# Nanobody variants against ARR6

The target was the two-component response regulator ARR6 from Arabidopsis thaliana.

Target sequence: MAEVMLPRKMEILNHSSKFGSPDPLHVLAVDDSHVDRKFIERLLRVSSCKVTVVDSATRALQYLGLDVEEKSVGFEDLKVNLIMTDYSMPGMTGYELLKKIKESSAFREVPVVIMSSENILPRIDRCLEEGAEDFLLKPVKLSDVKRLRDSLMKVEDLSFTKSIQKRELETENVYPVHSQLKRAKI

Starting nanobody, numbered sequentially along the chain: QVQLVESGGGLVQPGGSLRLSCAASGFTISFGAMTWVRQAPGKGPEWIAVIVSEIPLERTDSTKGRFTISRDNAKNTLYLQMTSLKPEDTALYYCAKGVRSGTYLDYRGPGTQVTVSS

This is the structural model for those sequences.
Amino acid sequence: MAEVMLPRKMEILNHSSKFGSPDPLHVLAVDDSHVDRKFIERLLRVSSCKVTVVDSATRALQYLGLDVEEKSVGFEDLKVNLIMTDYSMPGMTGYELLKKIKESSAFREVPVVIMSSENILPRIDRCLEEGAEDFLLKPVKLSDVKRLRDSLMKVEDLSFTKSIQKRELETENVYPVHSQLKRAKI
Amino acid sequence: QVQLVESGGGLVQPGGSLRLSCAASGFTISFGAMTWVRQAPGKGPEWIAVIVSEIPLERTDSTKGRFTISRDNAKNTLYLQMTSLKPEDTALYYCAKGVRSGTYLDYRGPGTQVTVSS
């Protein structure tokens, strides 16, 4: 009983004292374009997500605690349910950011979605091979954001009974309102 | 609980067509990547195709142009449309959640057998 129930303790946090909705999903959005960053921030907010935006992959790493040479862990108490990153950014690309996130112990189970203005199939395939959860063509649409949100919330609703991903879809409410996968083994 | 159940396999003559289905429960297939993999006797798994968002990607040259992955989000079902089937397409076909190359995926179904023979 008790051993099997350990994952189920997380679901106590999910059955909400909230009437009508669960806690907001926390999304970290990474995009070096001021216009695109404001656009995705608005889409996420109108979709009732808690949003943190940063303007580079390097700043995303700093936010996650992955910017030190030991790059060992990341901030384990920081709750991020979804990371959305542009692919083409100066310095470090979204692909390189994806790799560093998936190497971390704190965030490797957090879904990472790549956003790109270009539909370049080998690039898409490479991101998926490195663990990207999804790939979106810009302009990102409100329907895309709602689909992602609803899928992640459905996964969290199932986490109590068990799950593909309960593992580590937690969020920290650091920004205005509004806080998801299971690791495959090799 | 997460389940993937494949169907639509069977015996078909060379040059024929089949449509495989993969019904998913316990998660929605509209988020993330879904994959068709096949494994022929005596061979390792072969990743045939993946769909992410609305983008189908072919993963192997041996089926290039003949197999089409798609999904119906309303039915939570993944499809593989196979045409111009050849004897070397004989294999166990299964769907999986995820895209990791190698032998392990997050979740997979038990598979459906496709046998192409005259």
């Amino acid at each position: 009983m008790a051993e099997v129930m350990l994952p189920r303790k997380m679901e106590i946090l999910n059955h909400s004292s909230k009437f009508g909705s669960p806690d907001p999903l926390h999304v970290l959005a990474v995009d070096d374009s001021h216009v695109d960053r404001k656009f995705i921030e608005r889409l996420l907010r109108v979709s009732s997500c808690k949003v943190t935006v940063v303007d580079s992959a390097t700043r995303a790493l700093q936010y996650l605690g992955l910017d030190v040479e030991e790059k060992s862990v990341g901030f384990e108490d920081l709750k991020v349910n979804l990371i959305m990153t542009d692919y083409s950014m100066p310095g470090m690309t979204g692909y390189e950011l994806l790799k560093k996130i998936k190497e971390s112990s704190a965030f490797r189970e957090v879904p990472v979605v790549i956003m790109s203005s270009e539909n370049i199939l080998p690039r898409i395939d490479r991101c998926l091979e490195e663990g990207a959860e999804d790939f979106l063509l810009k302009p990102v649409k409100l329907s895309d954001v709602k689909r992602l949100r609803d899928s992640l919330m459905k996964v969290e609703d199932l986490s109590f009974t068990k799950s593909i991903q309960k593992r580590e879809l937690e969020t920290e409410n650091v920004y205005p309102v509004h806080s998801q996968l299971k690791r495959a083994k090799i | 609980q997460v389940q993937l159940v494949e169907s639509g396999g069977g015996l078909v003559q060379p040059g024929g067509s089949l449509r495989l289905s993969c019904a998913a429960s316990g998660f929605t297939i509209s988020f993330g990547a879904m994959t068709w993999v096949r494994q022929a006797p005596g061979k390792g798994p072969e990743w045939i195709a993946v769909i992410v968002s609305e983008i189908p990607l072919e993963r192997t040259d041996s089926t290039k142009g003949r197999f089409t992955i798609s999904r119906d989000n309303a039915k939570n079902t993944l499809y593989l449309q196979m045409t111009s089937l050849k004897p070397e397409d004989t294999a166990l076909y299964y769907c999986a959640k995820g895209v990791r190359s190698g032998t392990y995926l997050d979740y997979r179904g038990p598979g459906t057998q496709v046998t192409v023979s005259s």

Every structure and binding outcome described here was predicted by computation, and none was measured.

## 1. Glutamate in place of Ser30

With glutamate in place of Ser30 in CDR1, the design scored below the starting nanobody. The serine had rested against target Arg147, hydrogen-bonding to it through the backbone, and had also bonded to target Ser151. The mutant could not be placed reliably on ARR6. An acid near arginine might seem attractive, but this site probably lacked room for the longer side chain.

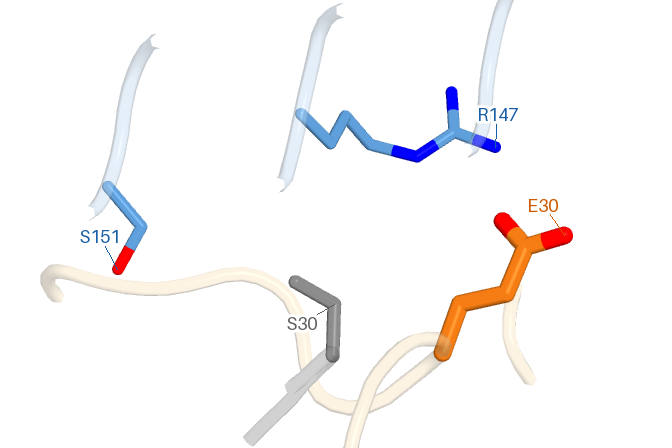
Glutamate in place of Ser30, with the old side chain in gray, the new one in orange and target Arg147 and Ser151 in blue. Here and below, any dashes link polar atoms that lie close in one sampled model; some don't hold up in repeat predictions, and the text doesn't count them.

## 2. Valine in place of Ser53

Valine in place of Ser53 in CDR2 lowered predicted affinity, so the starting design remained the parent. Ser53 had hydrogen-bonded to target Arg147 and, through its backbone, to target Asp134. No dependable complex emerged with valine, whose branched, nonpolar side chain may have suited these charged neighbours poorly.

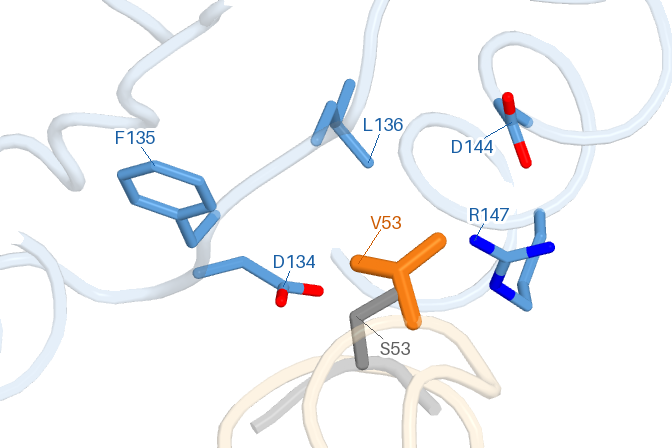
Valine in place of Ser53, with target Asp134, Phe135, Leu136, Asp144 and Arg147.

## 3. Glycine in place of Tyr104

Glycine in place of Tyr104 in CDR3 gave a better predicted binder, which became the parent. Neither residue touched the target consistently, so direct contacts did not explain the gain. The nanobody shifted on ARR6, perhaps because removing the ring let CDR3 settle differently.

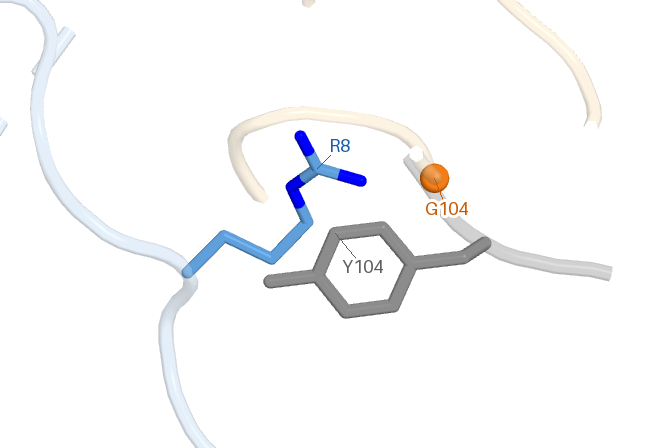
Glycine in place of Tyr104, with target Arg8 and the old binder overlaid on the new pose.

## 4. Isoleucine in place of Leu57

With isoleucine in place of Leu57 in CDR2, predicted affinity was higher, and the mutation was carried forward alongside Gly104. In the parent, leucine had leaned on target Leu121, whereas isoleucine lay against Ile124 and Asp125, further along that helix. Branching closer to the backbone may have fitted this surface better. The binder also moved, and its Ser101 gained hydrogen bonds to the backbone and side chain of target Glu129.

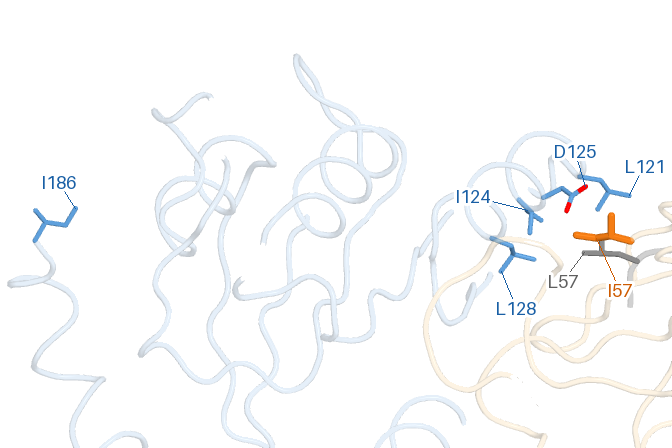
Isoleucine in place of Leu57, with target Leu121, Ile124, Asp125, Leu128 and Ile186.

## 5. Arginine in place of Ser101

Arginine in place of Ser101 in CDR3 left predicted affinity about the same, and the parent was kept. The serine's hydrogen bonds to target Glu129 disappeared, and arginine found no lasting partner despite its complementary charge. As the pose changed, binder Phe31 left target Leu152, while binder Val2 and Gln3 met the target's C-terminal end. These losses and gains may have balanced.

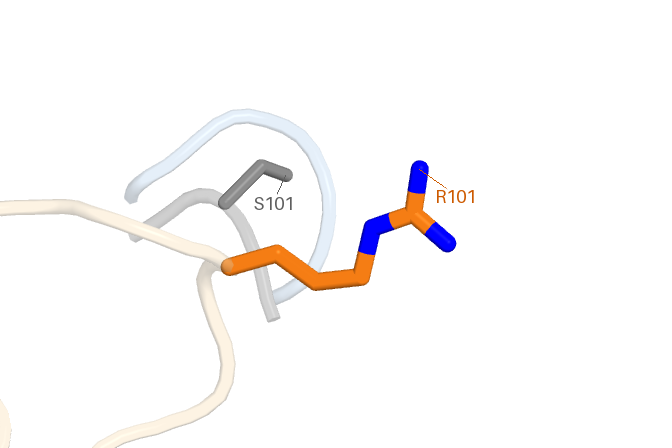
Arginine in place of Ser101, with the old binder overlaid on the new pose.

## 6. Arginine in place of Val50

The design with arginine in place of Val50 in CDR2 scored below the parent and was set aside. Valine had made nonpolar contact with target Leu128, while arginine formed salt bridges with target Asp125 and Glu129. The binder shifted, and its Phe31 lost contact with target Asp134 and Leu152. The new charge pairs apparently did not repay the lost packing.

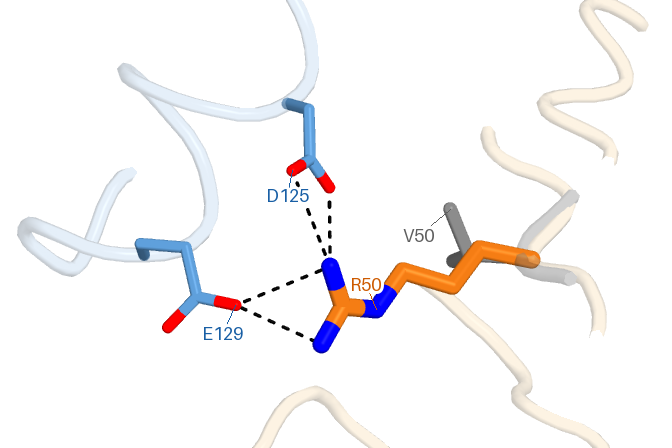
Arginine in place of Val50, with target Asp125 and Glu129 and the old binder overlaid on the new pose.

## 7. Alanine in place of Val99, proline in place of Ser101

Alanine in place of Val99 and proline in place of Ser101, both in CDR3, scored about level with the parent and were not adopted. Alanine still reached target Leu128, but proline gave up the hydrogen bonds to target Glu129. Binder Lys97 lost its salt bridge to target Glu133, possibly offset by new contacts with target Lys154 and Leu181.

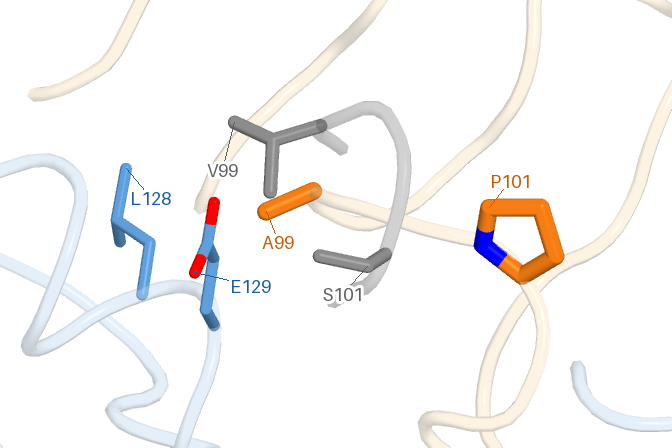
Alanine in place of Val99 and proline in place of Ser101, with target Leu128 and Glu129.

## 8. Tyrosine in place of Gly32, phenylalanine in place of Ile57

Combining tyrosine in place of Gly32 in CDR1 with phenylalanine in place of Ile57 in CDR2 produced a far poorer predicted binder. In the parent, the glycine backbone had hydrogen-bonded to target Asp134, and the isoleucine had sat against target Ile124 and Asp125. The mutant had no trustworthy binding arrangement. Either ring could have crowded the interface, and this design did not separate their effects.

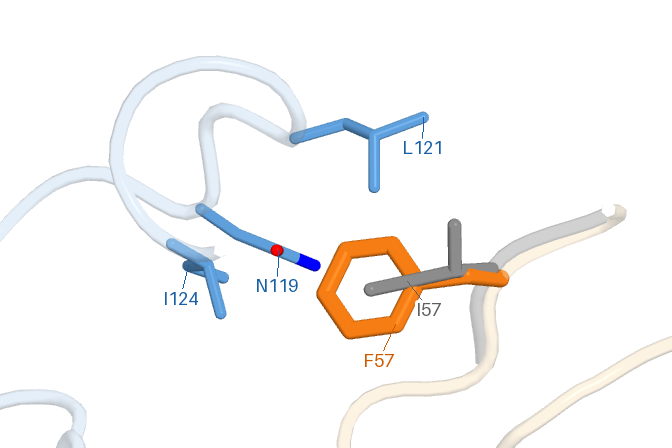
Phenylalanine in place of Ile57, with target Asn119, Leu121 and Ile124 and the old binder overlaid on the new pose.

## 9. Alanine in place of Val99, glycine in place of Arg100

With alanine in place of Val99 and glycine in place of Arg100, predicted affinity was essentially unchanged, and the parent stayed. Within CDR3, alanine preserved the contact with target Leu128. Arg100 had only grazed target Glu129, and glycine merely brushed Leu128 and Glu129, so there was probably little to lose. Elsewhere, a shift in pose traded some contacts for others.

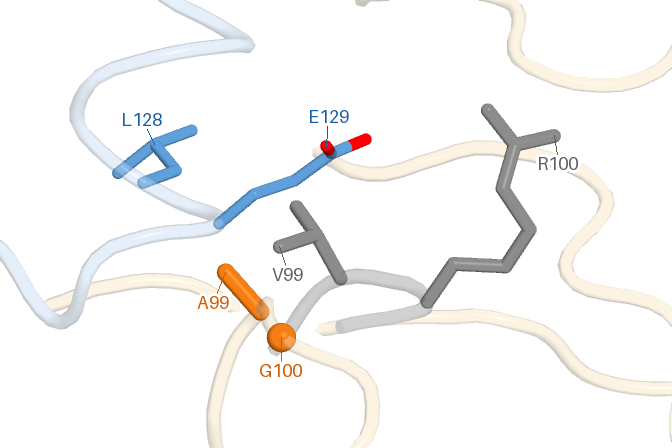
Alanine in place of Val99 and glycine in place of Arg100, with target Leu128 and Glu129.

## 10. Arginine in place of Ile55

Arginine in place of Ile55 in CDR2 scored far below the parent. Isoleucine had nestled against target Ile124 and Phe135. Arginine instead touched target Leu137 and hydrogen-bonded to Asn119 and the Phe135 backbone, while binder Val52 came away from target Leu128 and binder Ser30 lost its backbone bond to target Arg147. Placing a charge on this hydrophobic patch likely cost more than the new hydrogen bonds returned.

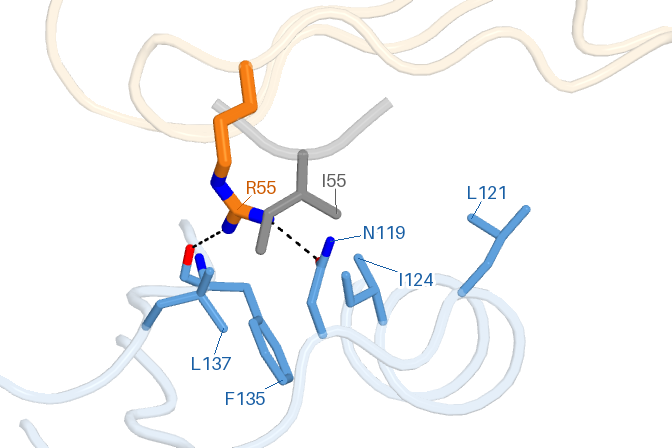
Arginine in place of Ile55, with target Asn119, Leu121, Ile124, Phe135 and Leu137.

## 11. Lysine in place of Gly32, histidine in place of Val52

Lysine in place of Gly32 in CDR1, together with histidine in place of Val52 in CDR2, made predicted affinity much lower. Glycine had bonded through its backbone to target Asp134, and valine had fitted against target Leu128, Asp134 and Phe135. No convincing complex was predicted. Larger residues may have blocked the close approach to the target strand, though neither mutation could be blamed individually.

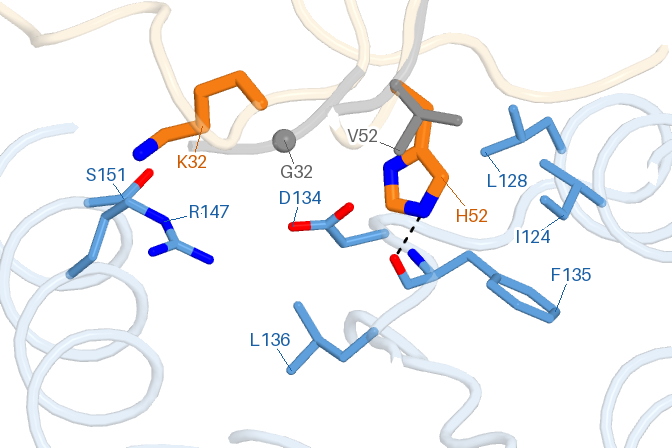
Lysine in place of Gly32 and histidine in place of Val52, with target residues including Leu128, Asp134 and Phe135 and the old binder overlaid on the new pose.

## 12. Alanine in place of Val99, arginine in place of Ser101

Pairing alanine in place of Val99 with arginine in place of Ser101 gave a design that scored far above the parent and replaced it. Ala99 kept the contact with target Leu128. Where serine had hydrogen-bonded to target Glu129, Arg101 lay against that glutamate and formed a salt bridge. In the shifted pose, binder Arg100 also pressed against Glu129 and hydrogen-bonded to its backbone, although binder Ala33 left Leu128.

Arg101 alone had made little difference in design 5, as had Ala99 with other partners in designs 7 and 9. The gain therefore seemed to depend on the combination. Perhaps the smaller residue at 99 let CDR3 bring the arginines up to the acidic helix.

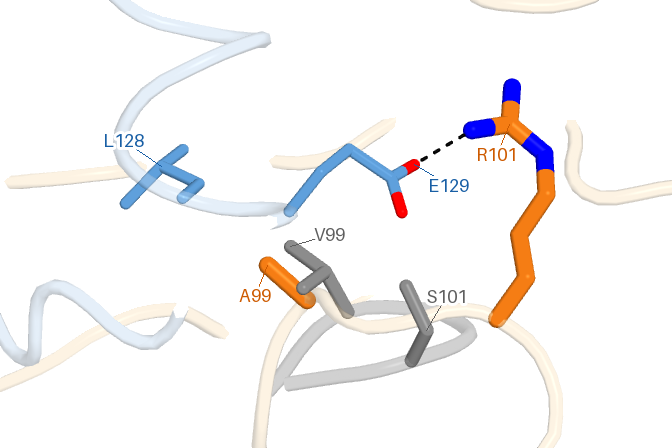
Alanine in place of Val99 and arginine in place of Ser101, with target Leu128 and Glu129.

## 13. Glutamate in place of Thr28

Glutamate in place of Thr28 in CDR1 yielded a predicted binder comparable to the parent and was not retained. Threonine had only skimmed target Ser151 and Lys154, whereas glutamate made a salt bridge with Lys154. The accompanying movement may have cancelled any benefit: binder Ser30 lost its backbone bond to target Arg147, and binder Ile55 parted from target Ile124.

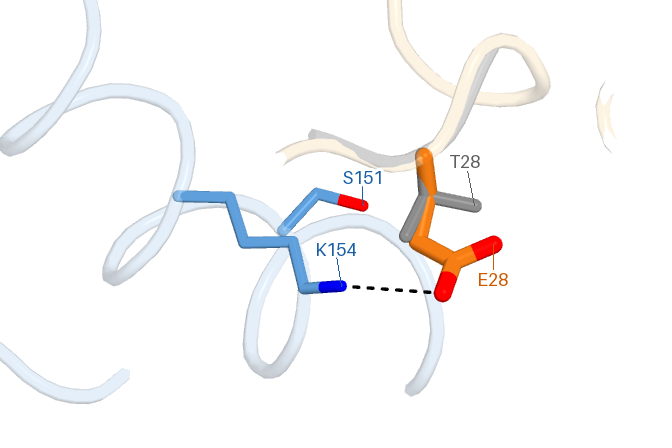
Glutamate in place of Thr28, with target Ser151 and Lys154 and the old binder overlaid on the new pose.

## 14. Tyrosine in place of Gly32

With tyrosine in place of Gly32 as the only mutation, predicted affinity was far lower than the parent's. Glycine had supplied a backbone hydrogen bond to target Asp134, and the mutant's position on ARR6 was uncertain. Along with designs 8 and 11, this suggested that this CDR1 position had no space for a large side chain.

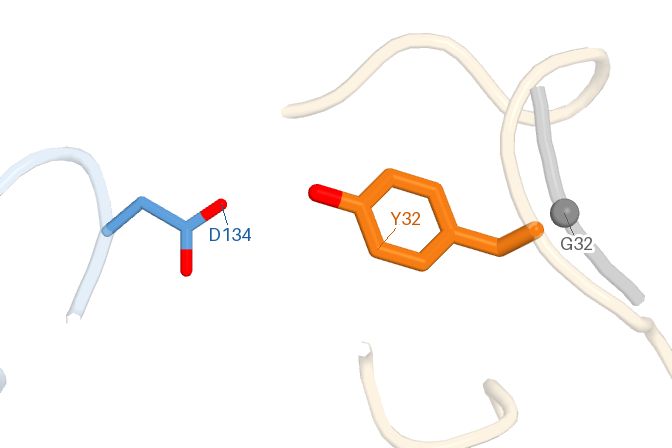
Tyrosine in place of Gly32, with target Asp134 and the old binder overlaid on the new pose.

## The best design and what the predictions favored

Design 12 ranked highest and was a far better predicted binder than the start, with a confidently modelled interface. It carried isoleucine in place of Leu57, alanine in place of Val99, arginine in place of Ser101 and glycine in place of Tyr104.

Final sequence: QVQLVESGGGLVQPGGSLRLSCAASGFTISFGAMTWVRQAPGKGPEWIAVIVSEIPIERTDSTKGRFTISRDNAKNTLYLQMTSLKPEDTALYYCAKGARRGTGLDYRGPGTQVTVSS

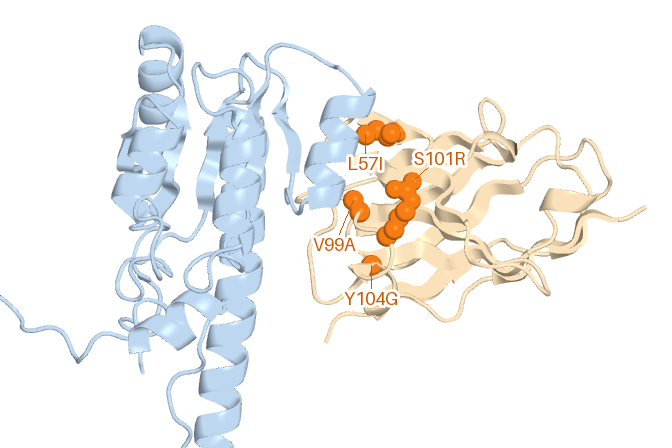
The whole final complex, with ARR6 in pale blue, the nanobody in pale orange and side chains that differ from the start as orange spheres.

In CDR2, the predictions favored branched, nonpolar side chains. Binder Val50, Val52, Ile55 and Ile57 together covered target Ile124, Leu128, Phe135 and Leu137. In CDR1, they favored small residues around the aromatic Phe31, which lay against target Leu148, Leu152 and their neighbours, while binder Ser30 and Gly32 made backbone hydrogen bonds to target Arg147 and Asp134. Serine was also preferred to valine at binder position 53, and glycine to tyrosine at 104, though neither had a steady contact in the final complex.

Positive residues were favored opposite the target's acids. Binder Arg59 paired with Asp125 and Glu129, binder Lys97 with Glu133, and binder Arg100 and Arg101 engaged Glu129 when alanine occupied position 99. The predictions argued against bulk at binder position 32, glutamate at 30, and arginine at 50 or 55, where new polar contacts came at the expense of hydrophobic packing.